Fitting an antibody to the UPF0235 protein Dtox_1088

An arginine stands on a beta strand near the N-terminus of our target, the bacterial UPF0235 protein Dtox_1088, and an antibody Fv gathers its loops around it. Nothing here is tested at the bench: the structures and all effects on binding are a model's predictions.

The target is: MLDIRSVQNGVVFKVRVQPRASKDQVAGLWEDAVKIRLTAPPVEGEANRALCDFLAKHLGVTRAQVDLVTGQTGRNKLVRVSGITAESVLQRLGLYKN

The starting antibody is: VH: QVQLVQSGAEVKKPGSSVKVSCKASGGSISTRELSWVRQAPGQGLEWMGWIFPIYGLINYAQKFQGRVIITADESSNTAYMELNSLKSEDTAVYYCAKGPARRTGGFYSLLPDPFDIWGQGTMVTVSS VL: DIVLTQTPLSLPVSLGDQASISCRSSQSLQFYYGIDYLHWYLQKPGQSPKLLIYKASNRASGVPDRFSGSGSGTDFTLKISRVEAEDLGVYFCSQTTIDPPYTFGAGTKLELK

Computed backbone of the complex, before any changes:
């Protein structure tokens, strides 16, 4: 299950980044993280920016609503998204099931 | 074993503030969420908010938003709950409570846990 | 906010009786498949609450096997197969779904007849 939590005015959840992919995409659940494939190279500033851009677009929020809580230097990251519910994140990432 | 020891009972006047401390021993306060829960005399339990110090995450119950400040000092392994603009209705025993730390993939888990570790409680009496 | 309704609010018993306490939630507590974020606590007079059952049916460490939890979704039950004097006190159900606020039932006082 996704490691996810509602916080004041938003949601925090765990992401696993796969860089140098053929396209940007949600690749499902990997252990307790959502796997995100990115075309960006594994240069941390570029991958981190590409991740936040992808999530903002995919979740229908602005870039200002997306930030990294931790994991700036690795493939495993904690991401915060303001102004959205945990249920909406799960639905839009395709992880919500009965 | 992790233990939570709280500061002593306080008597306060309406309009003042109280700051209750909660010191952990046998484990770090920073690696799991810690909640504050209160219980008015003869009443049930009411959740006030939580802090997850290592990630800088905080969440307050809407009822207390703007009056409660929850903080942690990792160097002293102590959490604090400050309640401002006290009213007689704030007379209660205040508890800190937490679950155990869990790690996966280099991170502490975000998923909620029940409270298996409670402080002894701090009676705060608000009277004129 | 999720409302937890406990019944009964007072449960008089004799030692050795079986006791049963109900908790009903205003909405499902299953956020992830097969996991109900419903917990049970016992609070004895003058003490902090103590965790008995977590995630509907799991006994906490050191809790005797005469305590059992069951149910899913919105309806949950705590059972005590043989009440002992040390079991007297107030029982609370509680939910910790990923969406605050966390809420508690009003409590059930288990007391001698």
């Amino acid at each position: 299950m996704l490691d996810i939590r509602s916080v004041q005015n938003g949601v925090v959840f765990k992401v696993r980044v796969q860089p140098r992919a053929s396209k940007d995409q949600v690749a499902g659940l990997w252990e307790d993280a959502v796997k995100i494939r990115l075309t960006a190279p594994p240069v941390e500033g570029e991958a981190n920016r590409a991740l936040c851009d992808f999530l903002a677009k995919h979740l229908g929020v602005t870039r200002a609503q997306v930030d990294l809580v931790t994991g700036q230097t690795g493939r495993n990251k904690l991401v915060r998204v303001s102004g959205i519910t945990a249920e909406s994140v799960l639905q839009r990432l395709g992880l919500y099931k009965n | 074993q992790v233990q939570l020891v709280q500061s002593g009972a306080e008597v306060k006047k309406p309009g003042s503030s109280v700051k209750v401390s909660c010191k952990a021993s046998g484990g770090s306060i920073s690696t799991r969420e810690l909640s504050w829960v209160r219980q008015a005399p003869g009443q049930g339990l009411e959740w006030m908010g939580w802090i997850f110090p290592i990630y800088g995450l905080i969440n307050y119950a809407q009822k207390f938003q703007g009056r409660v400040i929850i903080t942690a000092d990792e160097s002293s392994n102590t959490a604090y709950m400050e309640l401002n603009s006290l009213k007689s209705e704030d007379t209660a025993v205040y508890y800190c409570a937490k679950g155990p730390a869990r790690r996966t993939g280099g991170f502490y888990s975000l998923l909620p846990d029940p409270f298996d570790i409670w402080g002894q409680g701090t009676m705060v009496t608000v009277s004129s | 906010d999720i409302v937890l309704t406990q019944t009964p609010l007072s449960l008089p018993v004799s030692l050795g009786d079986q006791a049963s306490i109900s908790c009903r939630s205003s909405q499902s507590l299953q956020f992830y498949y097969g996991i109900d974020y419903l917990h049970w606590y016992l609070q004895k007079p003058g003490q902090s609450p103590k965790l008995l059952i977590y995630k509907a049916s799991n006994r906490a460490s050191g809790v005797p096997d005469r305590f059992s939890g069951s149910g899913s979704g919105t309806d949950f039950t705590l059972k005590i197969s043989r009440v002992e004097a040390e079991d007297l006190g107030v029982y609370f159900c509680s939910q910790t779904t990923i969406d605050p606020p966390y809420t508690f039932g009003a409590g059930t006082k288990l007391e001698l007849k």

Numbering runs sequentially along each chain. Antibody residues carry VH or VL, and bare residue names belong to the target. Our arginine is R5, which forms a salt bridge with VH E33. Each step mutates the best design so far, the parent sequence.

We begin with VH S30->G, VL F31->Y and VL T96->D. Only the phenylalanine reaches the target, grazing helix residues E87 and L90. The set is expected to enhance affinity and becomes the parent sequence. The tyrosine just brushes E87 and the other two stay out of contact, so the contacts leave the gain unexplained.

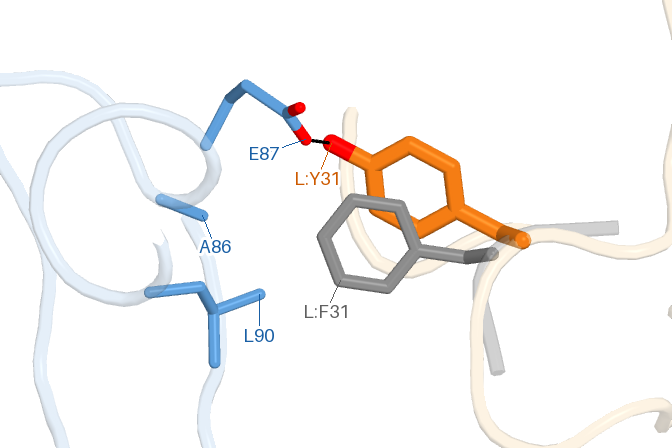
VL F31->Y near A86, E87 and L90, with the old side chain gray, the new one orange and target residues blue. In every panel, a dashed line is a polar contact in that particular model; the text follows the consensus of the predictions, so the two can differ.

Step two combines VH W50->Q and VL P100->T. The CDR-H2 tryptophan lies against R5 and V7, while the proline skims S6. The calculation strongly disfavors the pair. Glutamine hydrogen-bonds to R5 but leaves V7, and threonine makes no lasting contact. A polar bond may be poor compensation for a broad ring covering the strand.

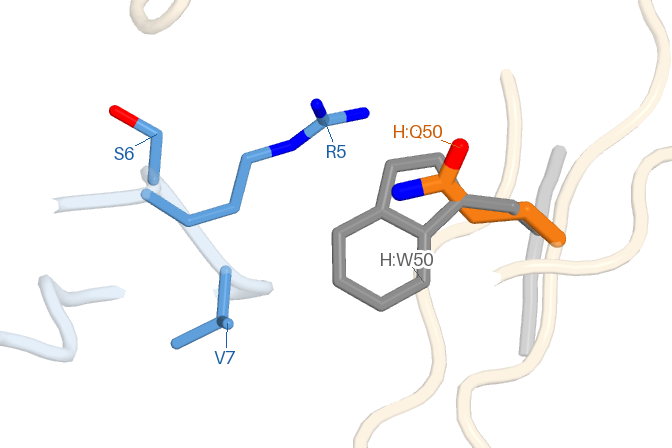
VH W50->Q beside R5, S6 and V7.

Next come VH F107->A and VL I98->Y. The CDR-H3 phenylalanine nestles among K14, T70, N76, K77 and L78; the CDR-L3 isoleucine contacts I4, R5 and A86 and pairs backbones with S6. Affinity is expected to fall. Alanine hardly reaches K14, and tyrosine keeps S6 and A86 but gives up I4 and R5. Lost packing at either position could be responsible.

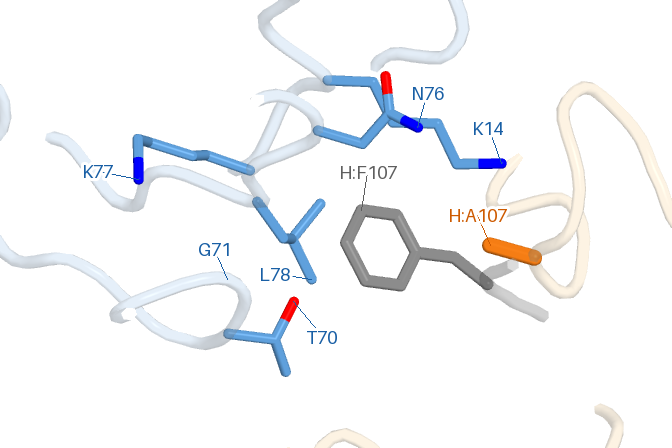
VH F107->A among K14, T70, G71, N76, K77 and L78.

Step four makes VH L57->M, VL I98->L and VL D99->P. The leucine covers V7 and V12, the isoleucine lies along I4 to S6, and the aspartate hydrogen-bonds to S6. These are expected to reduce affinity sharply. Methionine retains only V12, the new leucine rests on R5 and S6, and both VL hydrogen bonds to S6 vanish, plausibly loosening the hold on this strand.

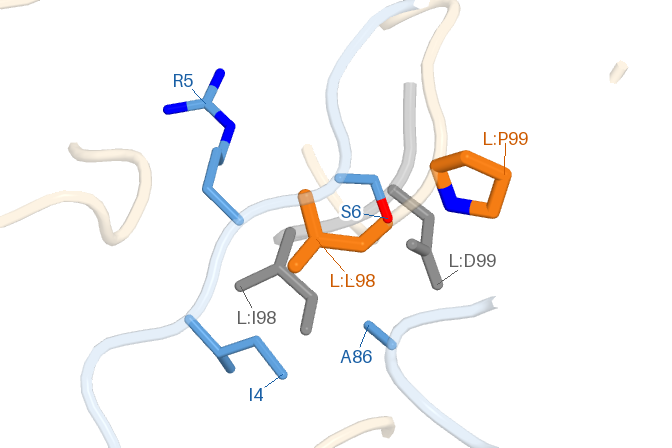
VL I98->L and VL D99->P with I4, R5, S6 and A86.

Now consider VH Y55->R with VL Y102->W. The first tyrosine rests on V69, T70 and L78, and the second hydrogen-bonds to R5. The calculation heavily disfavors this variant and cannot place it reliably on the target. We can only infer that a charge suits that largely nonpolar patch poorly, or that R5 misses the hydroxyl.

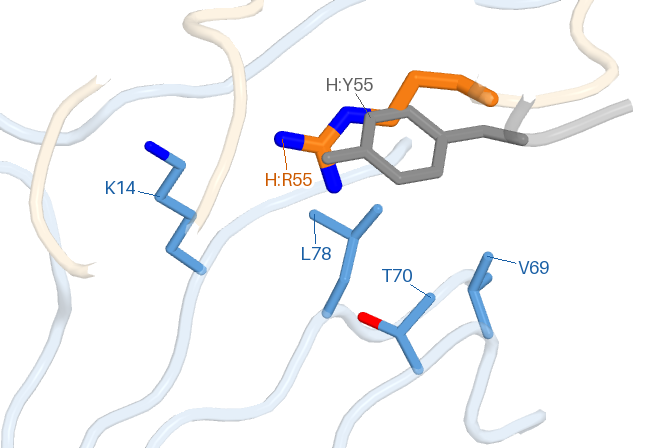
VH Y55->R near K14, V69, T70 and L78.

Step six brings VH L57->W, VH F107->L and VL Y32->F, replacing residues that touch the V7 and V12 pair, the K14 patch and L90, respectively. A large loss of affinity is expected. Tryptophan extends to V69 and L78, and the VL phenylalanine adds M1 and I4, but leucine relinquishes T70 and L78. The added contacts may not make up for a less completely filled patch.

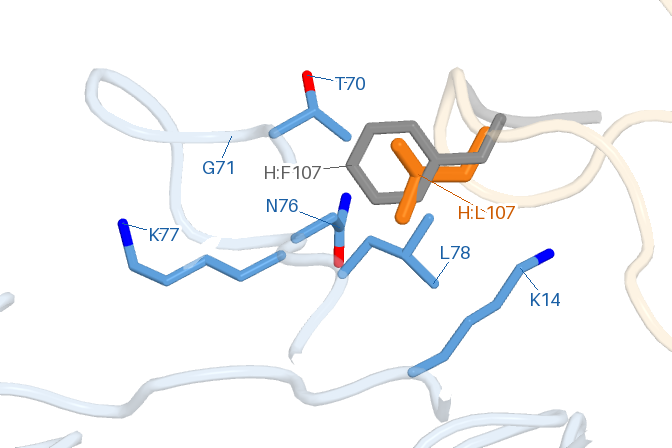
VH F107->L among K14, T70, G71, N76, K77 and L78.

We turn to VH L57->F and VH L110->Q. The former leucine covers V7 and V12; the latter, in CDR-H3, packs against D3, I4, V12 and L78 while its backbone bonds to D3 and R5. The pair is strongly disfavored by the calculation, and no dependable pose emerges. Burying a polar amide against nonpolar side chains is one possible cost.

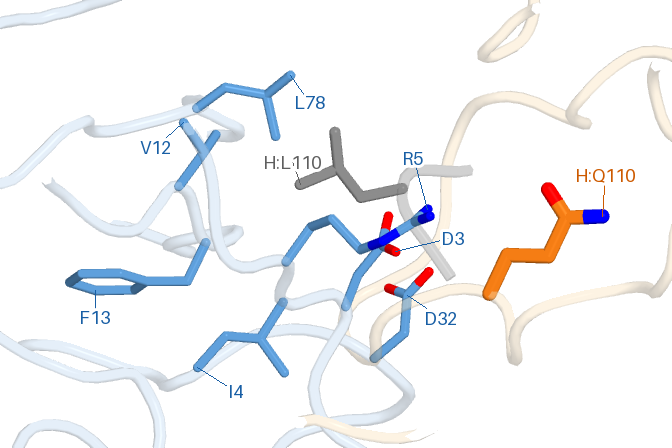
VH L110->Q, overlaid on the parent's pose, with D3, I4, R5, V12, F13, D32 and L78.

Step eight tries VH W50->I, VH F107->S and VL Y33->G. The rings being replaced lie on R5 and V7, the K14 patch, and M1, with the tyrosine also bonding to the L2 backbone. Expected affinity drops steeply. Isoleucine only grazes R5, glycine scarcely meets M1, and serine offers a hydrogen bond to K14. Together they probably surrender too much packing.

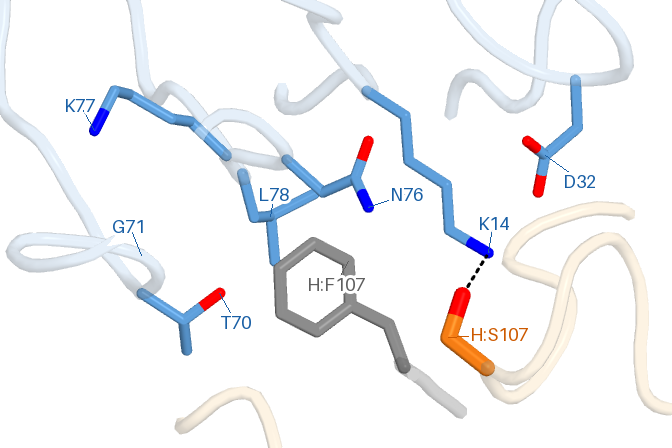
VH F107->S with K14, D32, T70, G71, N76, K77 and L78.

Then we have VH Y55->F, VL Y33->F and VL D99->V. The VH tyrosine sits on V69, T70 and L78, the VL tyrosine engages M1 and L2, and the aspartate bonds to S6. The calculation comes out firmly against them. The phenylalanines still pack, on T70 and L78 and on M1 and L29, but the hydrogen bonds to L2 and S6 are gone, which may explain the decline.

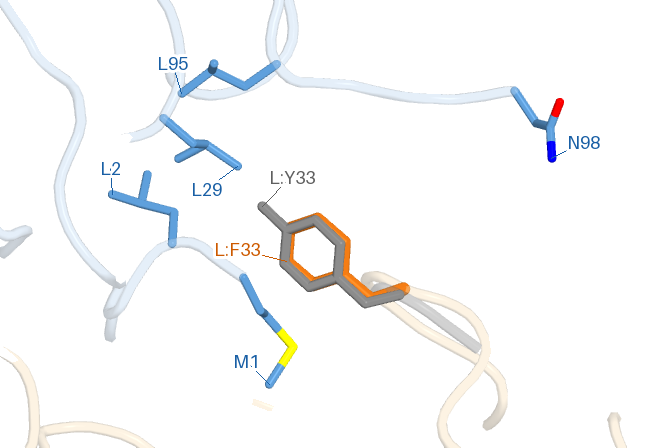
VL Y33->F near M1, L2, L29, L95 and N98.

Step ten pairs VH G106->E with VL P100->K. The glycine has no steady contact, and the proline lightly touches S6. This pair is favored by the calculation, and we carry both forward. Glutamate merely brushes N76 and lysine holds no contact, so the interface offers no clear reason.

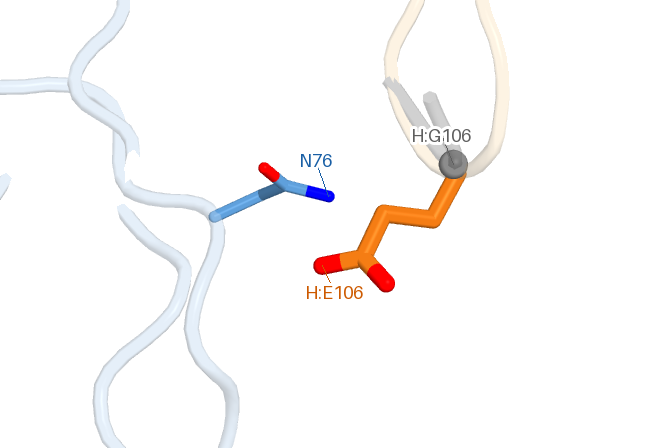
VH G106->E beside N76.

On that parent sequence we make VH S109->V and VL Y37->W. The serine hydrogen-bonds to D3, and the CDR-L1 tyrosine barely reaches M1. The mutations are expected to enhance affinity, and both stay. Valine only skims D3 and K14, but tryptophan settles against M1, and VL D99 gains a bond to the E87 backbone. Better cover for the greasy methionine is a plausible contributor.

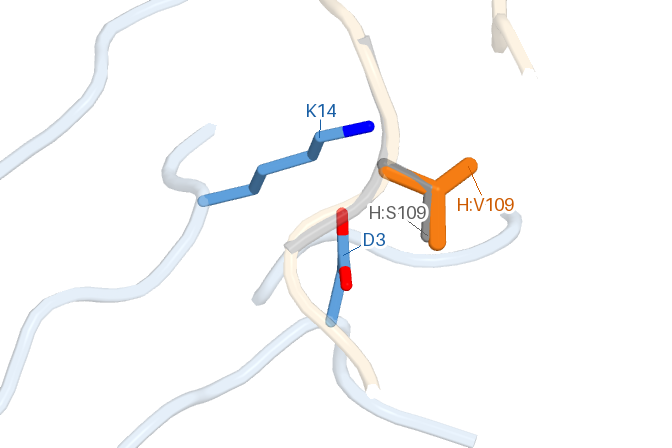
VH S109->V next to D3 and K14.

Step twelve introduces VH F107->Q and VH L110->K. The phenylalanine fills the K14 patch, and the leucine now contacts D3, V12 and F13. The calculation strongly disfavors the result and finds no trustworthy placement. Both mutations put polar groups where hydrocarbon was packed, which is likely costly.

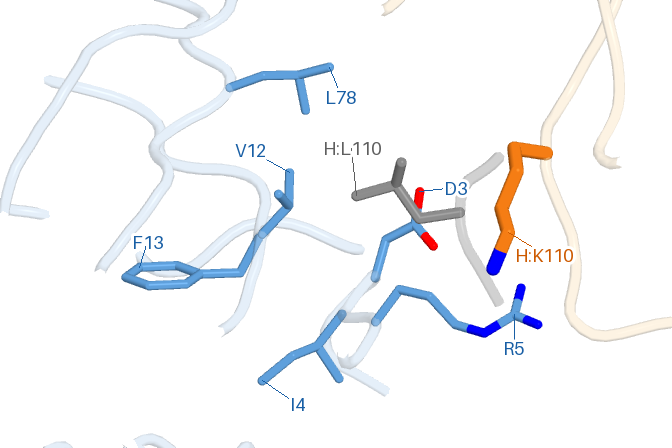
VH L110->K, overlaid on the parent's pose, with D3, I4, R5, V12, F13 and L78.

Next are VH G56->P, VH L110->F and VH P112->D. The glycine grazes R80, the leucine lies on D3, V12 and F13, and the proline rests against R5. They are expected to reduce affinity greatly. Phenylalanine packs on D3, R5, V12 and L78 but loses the backbone bond to R5. The new proline has no stable contact, nor does aspartate, despite its charge complementing R5. Altered loop geometry may be involved.

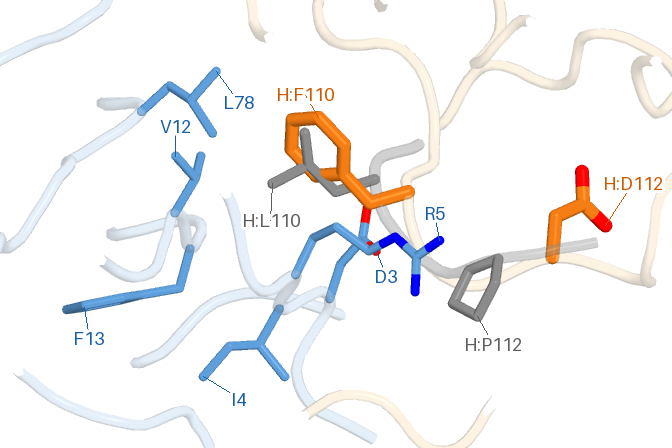
VH L110->F and VH P112->D with D3, I4, R5, V12, F13 and L78.

Step fourteen takes VH V109->Y and VH L110->Y, where valine skims D3 and K14 and leucine covers D3, V12 and F13. Again, a large drop in affinity is expected. The first tyrosine takes over packing on D3, R5 and V12 and bonds to K14 through its backbone, while the second keeps only a backbone bond to D3. Adjacent rings seem to force the loop to rearrange.

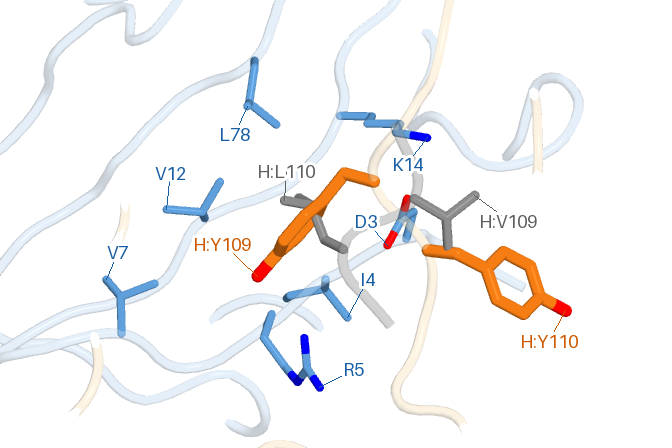
VH V109->Y and VH L110->Y with D3, I4, R5, V7, V12, K14 and L78.

We revisit VH L57->F and VL Y33->G, together this time. The leucine touches V7 and V12, the tyrosine M1. Expected affinity is essentially unchanged, and the parent sequence stands. Phenylalanine spreads onto V69, L78 and R80, while glycine nearly leaves M1. Their effects may cancel, but the result hints that their companion mutations drove the losses in steps seven and eight, albeit on an earlier parent.

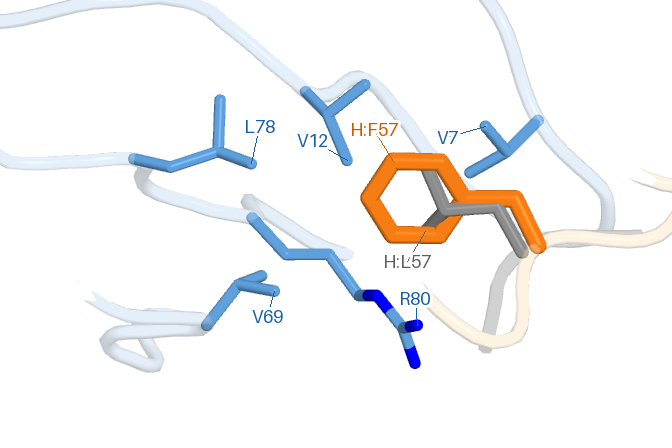
VH L57->F with V7, V12, V69, L78 and R80.

Step sixteen combines VH Y55->R, VL Y32->W and VL Y33->F. VH Y55 rests on T70 and L78; VL Y32 contacts M1, L90 and Y96 and bonds to the L2 backbone; VL Y33 touches M1. The set is heavily disfavored by the calculation, with no reliable pose. The arginine, shared with step five, is a suspect, though crowding around M1 could also contribute.

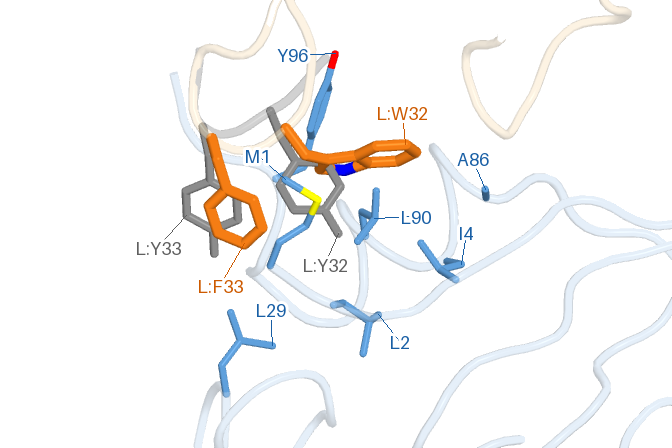
VL Y32->W and VL Y33->F, overlaid on the parent's pose, with M1, L2, I4, L29, A86, L90 and Y96.

Step seventeen is VH V109->I with VH L110->I, replacing the light touch on D3 and K14 and the packing on D3, V12 and F13. The calculation is indifferent, so we keep the parent sequence. The first isoleucine meets D3, and the second lies on D3, I4, R5 and V12. Similar aliphatic shapes apparently fit this surface about equally well.

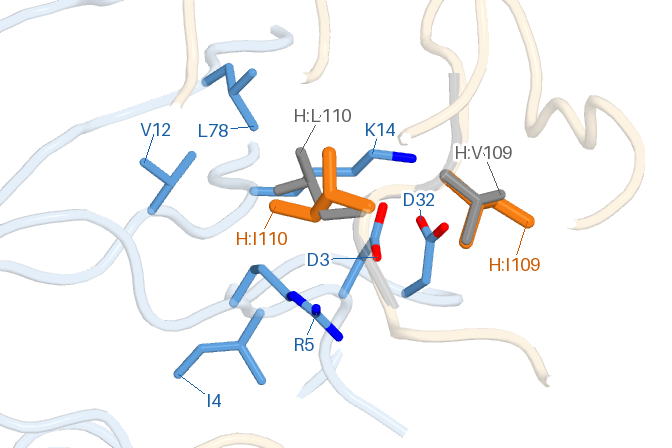
VH V109->I and VH L110->I with D3, I4, R5, V12, K14, D32 and L78.

The best design is therefore the one from step eleven. It carries VH S30->G, G106->E and S109->V, plus VL F31->Y, Y37->W, T96->D and P100->K. Its interface is confidently modelled, and it is expected to enhance affinity greatly over the start.

Its sequence is: VH: QVQLVQSGAEVKKPGSSVKVSCKASGGSIGTRELSWVRQAPGQGLEWMGWIFPIYGLINYAQKFQGRVIITADESSNTAYMELNSLKSEDTAVYYCAKGPARRTGEFYVLLPDPFDIWGQGTMVTVSS VL: DIVLTQTPLSLPVSLGDQASISCRSSQSLQYYYGIDWLHWYLQKPGQSPKLLIYKASNRASGVPDRFSGSGSGTDFTLKISRVEAEDLGVYFCSQDTIDKPYTFGAGTKLELK

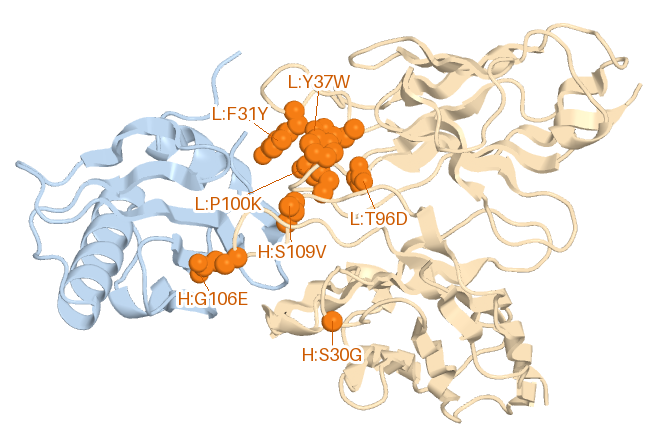
The final complex, with the target pale blue, the antibody pale orange and side chains that differ from the start as orange spheres.

So what does this target want? Mutations always came in groups, so single positions remain inferences. The predictions favor enclosing R5 with the acid of VH E33, the rings of VH W50 and P112, and the hydroxyl of VL Y102. They favor a branched aliphatic residue at VH 110 against V12, with backbone bonds to the N-terminal strand, and VL I98 and D99 holding S6. Aromatic rings suit VH 107 in the K14 patch and VH 55 on T70 and L78, while leucine or perhaps phenylalanine at VH 57 covers V7 and V12. Around M1, they favor aromatic cover from VL Y32 and W37.

The predictions argue against polar or aromatic replacements at VH 110, arginine at VH 55, smaller side chains at VH 50 or 107, and giving up the bonds to S6. The favored designs preserve this core and vary the residues at its rim.